# Designing a nanobody against a TfoX N-terminal domain protein

The target is a TfoX N-terminal domain-containing protein from Terriglobia.

Target sequence: MPNKKEYLEFVTDWLAPLGEISERGMMGGHVLYCDGVVFALVANNVLYLKADDVTRPRFEALGLGPFRPFPDNPGTMQFHLPPAEFFEDSEVMEEWGWAAVEVGRRAQAKRKPKGPRGRKKK

Starting nanobody, numbered sequentially along the chain: DVQLVESGGGVVQPGGSLRLSCVASGYTISIFSHGWYRQAPGKEREKVAHIPIAGNTRYADSAKGRFTISRDESKNTVYLQMNSLRPEDTAAYYCRARDELGRLEYWGQGTLVTVSS

In silico complex, binder last:
């Protein structure tokens, strides 16, 4: 099911306090960026937040399941449902949203000192 | 029993500095977000600085570059370092804690900061 324009507009407006929110289309959904950092995705009109080993335990403790469209796409399995309060309280949105942006920043930091692959010339 | 106790307020000249402390008891500060708020007479309370559980600090425009929120988990204490103080910074300053779902919220009783010549 493709994402509705109205849902994407709602989500980007809600997330705006985090920073400059942008999106990029991908197969079956949209990836969301905050100030150029990947932190979320939207699939089937559902928002998911980027998680890693630091943050995943708090999603799991609340039963906030991962996005699992297909087992052969592990990158999308690193995204989890936000708590319901995320859409009810802007400070809860900021708490969980900033954590997701920080996950994205940690992922970027791991890729910064890339070897030949990061500047690949074949 | 949760308690937040602010200290470090006082009278200071313009351009001066103060460090506010918020000593927490009854919970571990690493699992809550914290904020510093201020309220001047006749004005609404406003957020000045915020430190989420993740640690990415945020500031009101009026505080950016002058104030720094931080925490020391070993002392269960949150700080607000205030530099380059101005008369408009005169207010009661309050520490607030919230859990990640916003279900629990705690406030201190406040500490007064007066900036005058």
């Amino acid at each position: 099911m493709p994402n509705k324009k109205e849902y994407l507009e709602f989500v980007t407006d809600w997330l705006a306090p985090l920073g400059e929110i942008s999106e990029r289309g991908m197969m079956g959904g949209h990836v969301l960026y905050c100030d150029g950092v990947v932190f979320a995705l939207v699939a089937n009109n559902v928002l998911y937040l980027k998680a890693d080993d630091v943050t995943r335990p708090r999603f799991e403790a609340l039963g906030l399941g991962p996005f699992r469209p297909f087992p052969d796409n592990p990158g999308t399995m690193q995204f989890h449902l936000p708590p319901a309060e995320f859409f009810e309280d802007s400070e809860v949105m900021e708490e969980w949203g900033w954590a997701a942006v920080e996950v994205g920043r940690r992922a970027q930091a791991k890729r910064k000192p890339k070897g030949p692959r990061g500047r690949k010339k074949k | 029993d949760v308690q937040l106790v602010e200290s470090g307020g006082g009278v200071v000249q313009p351009g001066g500095s103060l460090r506010l402390s918020c000593v927490a008891s009854g919970y571990t500060i690493s699992i809550f977000s914290h904020g510093w708020y201020r309220q001047a007479p006749g004005k609404e309370r406003e957020k000045v600085a915020h430190i989420p559980i993740a640690g990415n600090t945020r500031y009101a425009d009026s505080a950016k570059g002058r104030f720094t929120i931080s925490r020391d988990e070993s002392k269960n204490t949150v700080y607000l370092q205030m530099n380059s103080l101005r008369p408009e910074d005169t207010a009661a300053y309050y520490c607030r804690a919230r859990d990640e779902l916003g279900r629990l919220e705690y406030w201190g009783q406040g500490t007064l900061v007066t900036v005058s010549s």

Every structure and outcome here is a computed prediction, and none comes from a laboratory measurement.

## The CDR3 contacts

What does L101D+R103H do to the starting design? In the binder's CDR3, Leu101 rests against target Leu62, Pro83, Glu85 and Trp96, while Arg103 forms a salt bridge with Glu85.

Prediction: The mutant ranks far lower, and the starting design stays. No reliable binding pose emerges. Aspartate would put a negative charge on a largely nonpolar patch beside Glu85, just as histidine weakens the positive charge facing that glutamate. Either replacement could be responsible.

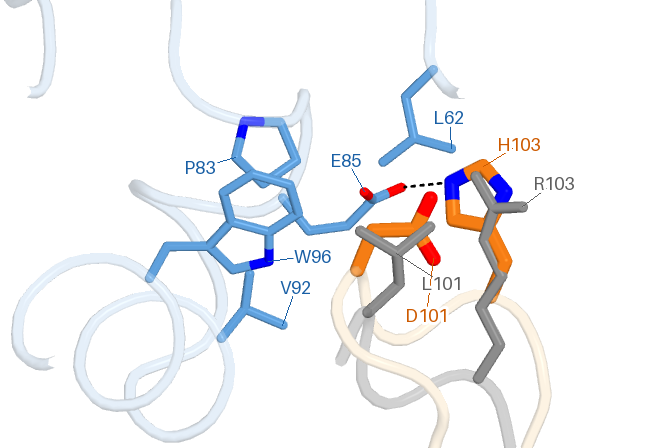
L101D+R103H near target Leu62, Pro83, Glu85 and Trp96, with old side chains in gray, new ones in orange and target residues in blue. These views use one predicted model apiece and draw its polar contacts as dashes; some don't hold up in repeat predictions, and the text doesn't count them.

## Position 54 in CDR2

How does A54V fare? The binder's Ala54 sets its methyl group against target Ala99.

Prediction: The replacement is expected to help, and this mutant becomes the best design so far. The new valine leans on target Arg58, whose long hydrocarbon stem may be easier for a larger nonpolar group to reach. Elsewhere, binder Leu101 loses its contact with target Trp96.

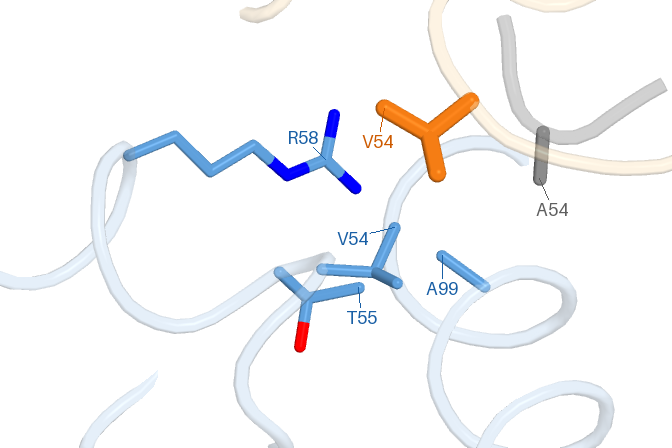
A54V with target Val54, Thr55, Arg58 and Ala99.

## Facing the target's Glu85 and Glu95

What happens with R103S? This time the binder's Arg103, the salt-bridge partner of target Glu85, is replaced on its own.

Prediction: The mutant scores below the best design so far and is dropped. Ser103 makes no lasting contact with the target, although binder Val54 picks up target Ala99. Serine is short and uncharged, so the missing salt bridge is the likely cost.

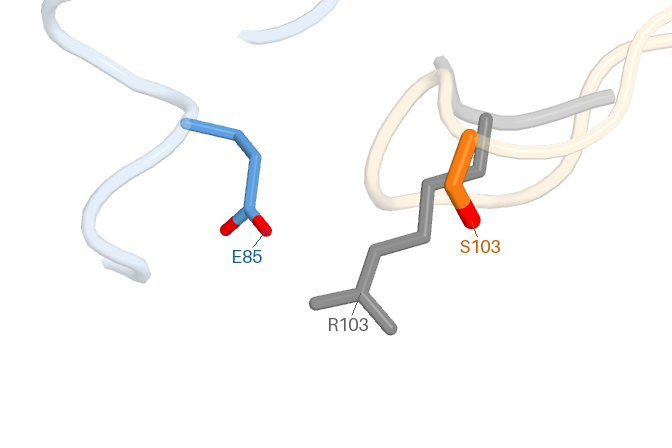
R103S with target Glu85.

And H50D? His50, in the binder's CDR2, only grazes target Glu95.

Prediction: This replacement is expected to hurt and is not kept. Asp50 finds no stable partner. So little contact is lost that it hardly explains the result, but an extra carboxylate near Glu95 may be repelled.

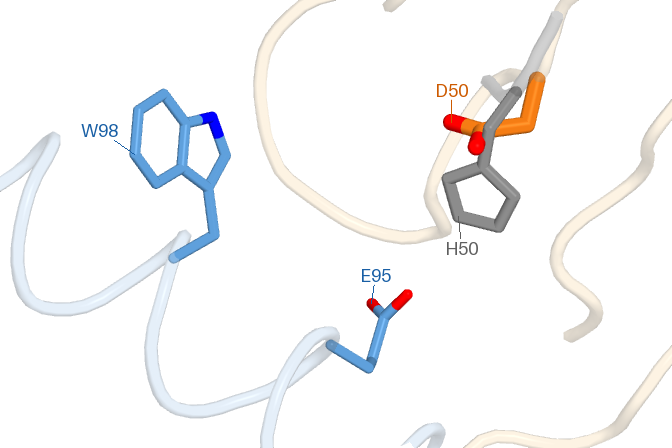
H50D with target Glu95 and Trp98.

## Between the target's Arg58 and Ala99

What is the effect of V54Y? The binder's Val54 lies against target Arg58.

Prediction: Tyrosine is predicted to improve binding, giving a new best design so far. Tyr54 keeps the contact with Arg58 and also covers target Val54, Thr55 and Ala99. Its broad ring appears to span a surface that alanine and valine each reach only in part.

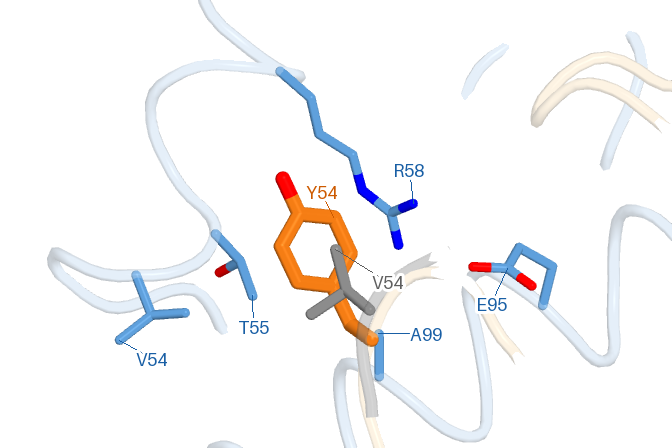
The binder's V54Y with target Val54, Thr55, Arg58, Glu95 and Ala99.

How about Y54N? It swaps the ring touching target Val54, Thr55, Arg58 and Ala99 for a small polar amide.

Prediction: The mutant ranks much lower, so Tyr54 stays. Asn54 leaves that patch and merely brushes target Glu95 and Trp98. The site seems to reward a large packing surface, which asparagine cannot supply.

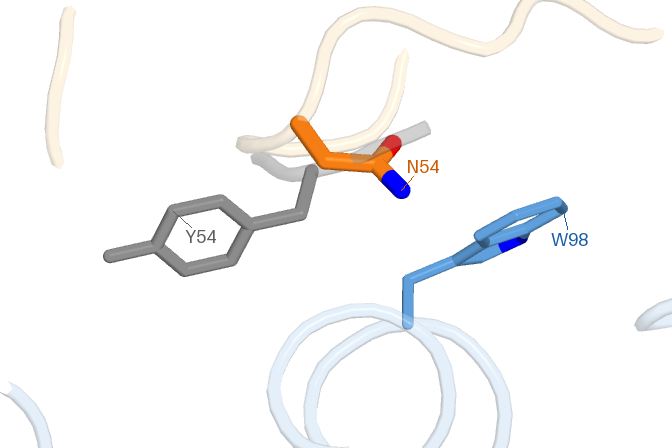
Y54N with target Trp98, the old binder superimposed on the new pose.

## Beside the target's Trp98

What does R58S do? The binder has its own Arg58, in CDR2, which lies against target Trp98.

Prediction: Serine is expected to reduce affinity and is discarded. Ser58 has no consistent contact with the target, probably because it is too short to reach the tryptophan ring.

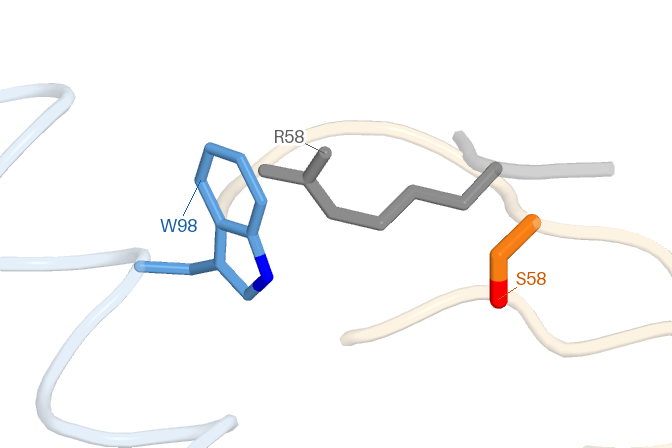
The binder's R58S with target Trp98.

What about R58K? The same binder arginine on target Trp98 now becomes lysine.

Prediction: The mutant scores about level with the best design so far, which keeps Arg58. Lys58 also rests on Trp98. Both residues offer a long chain with a positive tip, a good match for an electron-rich aromatic ring. The comparison with serine does not tell us whether length or charge matters more.

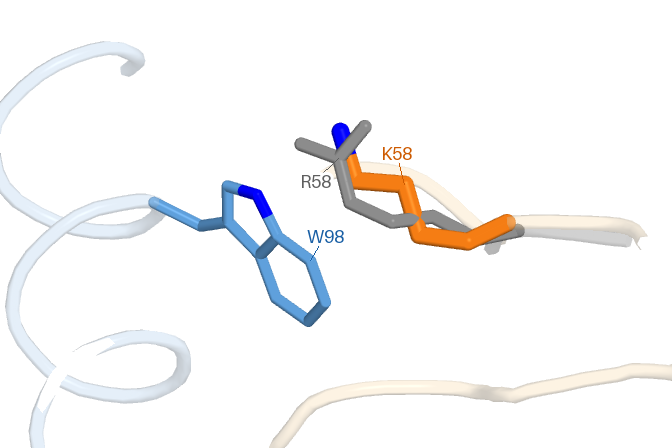
The binder's R58K with target Trp98.

## Charges near the target's Arg58 and Glu102

How does E100D compare? In CDR3, the binder's Glu100 forms a salt bridge with target Arg58. It also packs against target Trp96 and makes a backbone hydrogen bond to it.

Prediction: The ranking is essentially unchanged, and Glu100 remains. Asp100 preserves all of these interactions, so the site apparently accommodates an acid one carbon shorter.

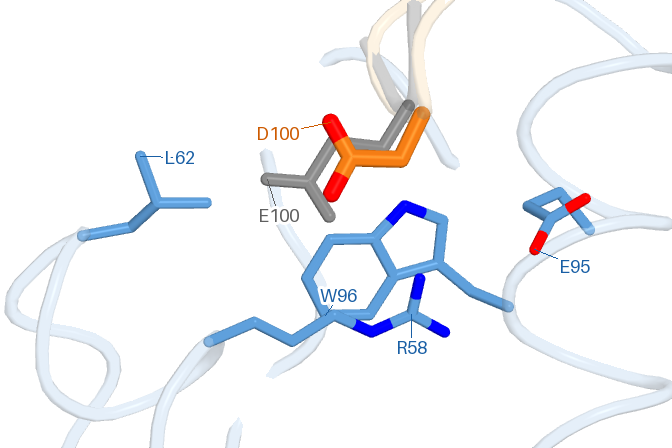
E100D with target Arg58, Leu62, Glu95 and Trp96.

What comes of N56K? In the best design so far, Asn56 of CDR2 forms a hydrogen bond with target Glu102.

Prediction: Little change in binding is expected, and the replacement is not adopted. Lys56 lies against Glu102 in place of the hydrogen bond, but its charge comes close to target Arg105. Any attraction to the glutamate may be offset by repulsion from the arginine.

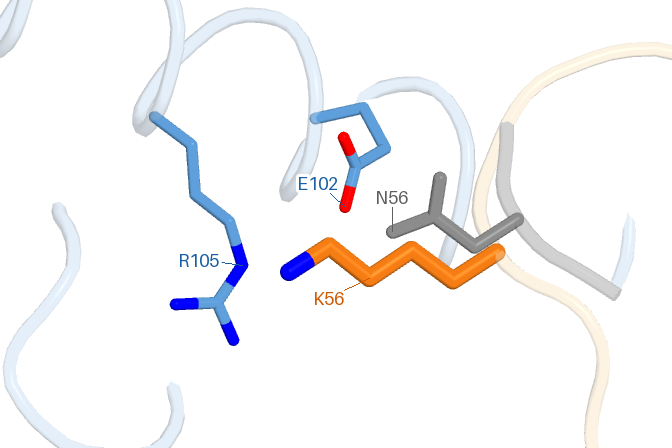
N56K with target Glu102 and Arg105.

## Across CDR2 and CDR3

What happens with Y54A+R58K? The binder's Tyr54 covers target Val54, Thr55, Arg58 and Ala99, and the binder's Arg58 sits on target Trp98.

Prediction: The pair is predicted to impair binding severely and is set aside. The nanobody shifts its pose, leaving Ala54 in faint contact with target Glu95 and Trp98, while Lys58 forms a hydrogen bond to the backbone of target Pro17. Since R58K alone makes little difference, losing the tyrosine is the likelier cause.

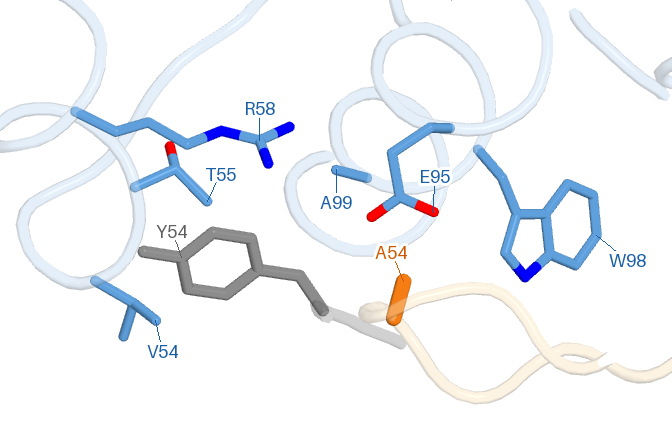
Y54A with target Val54, Thr55, Arg58, Glu95, Trp98 and Ala99.

How does P52K+R98P turn out? Pro52 in CDR2 scarcely meets target Glu95. Arg98 in CDR3 forms salt bridges with target Asp89 and Glu91 and also packs against the latter.

Prediction: This mutant scores far below the best design so far and goes no further. It has no dependable pose from which to read contacts. Proline at 98 removes the charge facing those acids and restricts the backbone, a plausible source of trouble, but the lysine at 52 may contribute too.

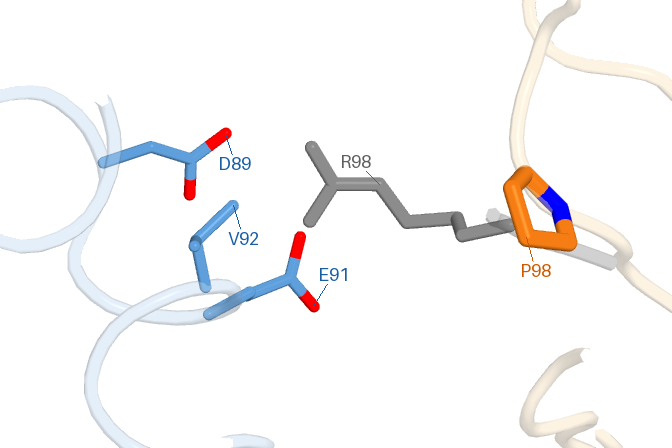
R98P with target Asp89, Glu91 and Val92, the mutant superimposed on the earlier design's pose.

## Around the target's Glu95 and Trp96

What does I53T change? Ile53, in the binder's CDR2, packs against target Glu95 and makes a backbone hydrogen bond to it.

Prediction: The mutant ranks lower, so isoleucine is retained. Thr53 keeps the backbone bond and adds another hydrogen bond to Glu95, but gives up the packing. A new hydrogen bond has to compete with water, and here it may be worth less than the nonpolar contact it replaces.

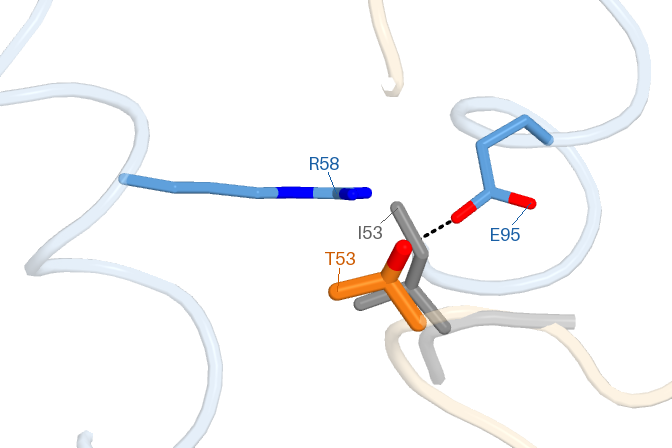
I53T with target Arg58 and Glu95.

What is the outcome of L101F? The binder's Leu101 now touches target Leu62, Pro83 and Glu85.

Prediction: Phenylalanine is expected to reduce affinity sharply, and Leu101 stays. Phe101 touches the same residues and reaches target Trp96 as well, so the contacts alone do not explain the drop. One possibility is that the rigid ring fits this patch only with strain.

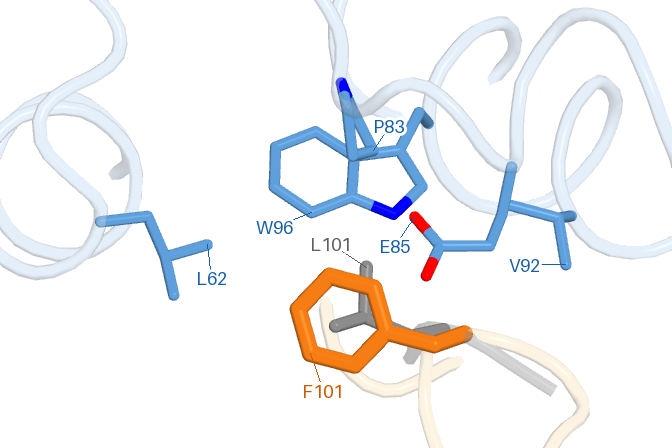
L101F with target Leu62, Pro83, Glu85, Val92 and Trp96.

What about P52F+E100A? The binder's Pro52 makes only glancing contact with target Glu95. Its Glu100 has the salt bridge to target Arg58, plus packing and a backbone hydrogen bond with target Trp96.

Prediction: The mutant ranks higher and takes over as the best design so far. Phe52 spreads across target Glu94, Glu95 and Trp98. Ala100 loses the salt bridge but keeps both interactions with Trp96. Target Arg58 gains packing from binder Ile53 and a hydrogen bond from binder Tyr54. The added ring may drive the gain, or removing the glutamate may free that arginine for CDR2. Neither replacement is tested alone, so the credit cannot be divided.

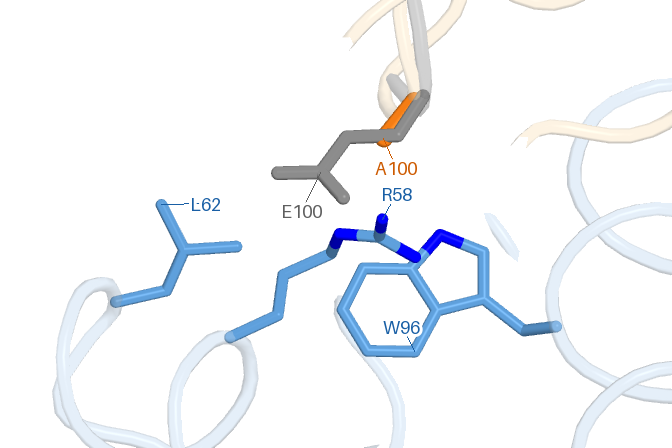
E100A with target Arg58, Leu62 and Trp96.

How does F52M fare? It puts a flexible side chain where the binder's Phe52 meets target Glu94, Glu95 and Trp98.

Prediction: Methionine is expected to hurt, so Phe52 is kept. Met52 still touches Glu95 and Trp98 but misses Glu94, and binder Ile53 loses its contact with target Arg58. A flat ring probably covers this helical surface better and may help position the neighboring isoleucine.

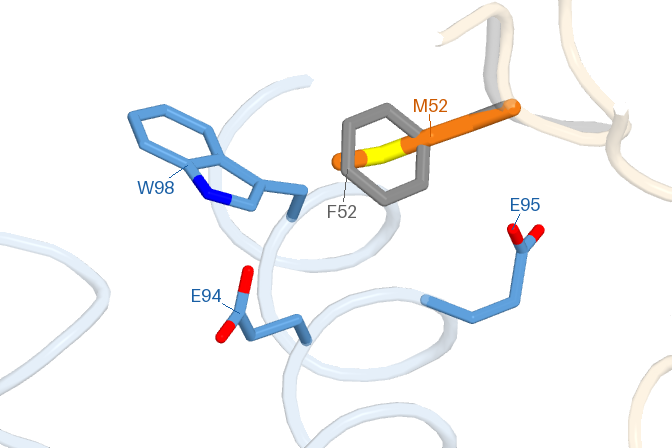
F52M with target Glu94, Glu95 and Trp98.

## What this target wants from a binder

The best design overall carries P52F+A54Y+E100A relative to the start. It ranks far above the starting nanobody, and its interface is predicted with confidence.

Final sequence: DVQLVESGGGVVQPGGSLRLSCVASGYTISIFSHGWYRQAPGKEREKVAHIFIYGNTRYADSAKGRFTISRDESKNTVYLQMNSLRPEDTAAYYCRARDALGRLEYWGQGTLVTVSS

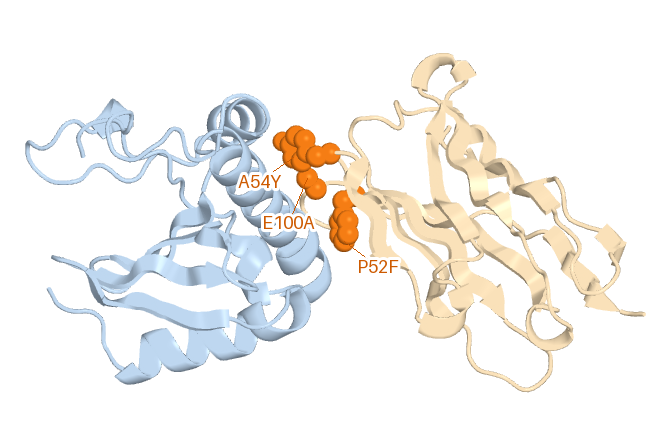
The whole final complex, with the target in pale blue, the binder in pale orange and the side chains that differ from the start as orange spheres.

In CDR2, the predictions favor broad packing surfaces. Binder position 54 does best with tyrosine, spanning target Val54, Thr55, Arg58 and Ala99. Position 52 prefers phenylalanine to methionine against Glu94, Glu95 and Trp98, and position 53 prefers isoleucine to threonine against Glu95. Binder position 58 takes a long, positive side chain on Trp98, either arginine or lysine. Beside target Glu102, asparagine and lysine do about equally well at position 56.

The target's acidic patches are met by positive charges. Binder Arg103 pairs with Glu85, Arg98 with Asp89 and Glu91, and both Arg96 and the framework's Lys47 with Glu91. Of these, only Arg103 is tested alone, and it is favored over serine. Position 101 suits leucine against target Leu62, Pro83 and Glu85. Position 100 holds on to target Trp96 as glutamate, aspartate or alanine, and its salt bridge appears dispensable, at least alongside Phe52.

The predictions argue against small side chains at binder positions 54 and 58, aspartate at 50 and phenylalanine at 101. Aspartate at 101 and proline at 98 are also suspect, though each appears only in a double mutant. An extra hydrogen bond or a larger ring seems to be no benefit in itself, since what the predictions favor is a side chain matched to the patch it faces.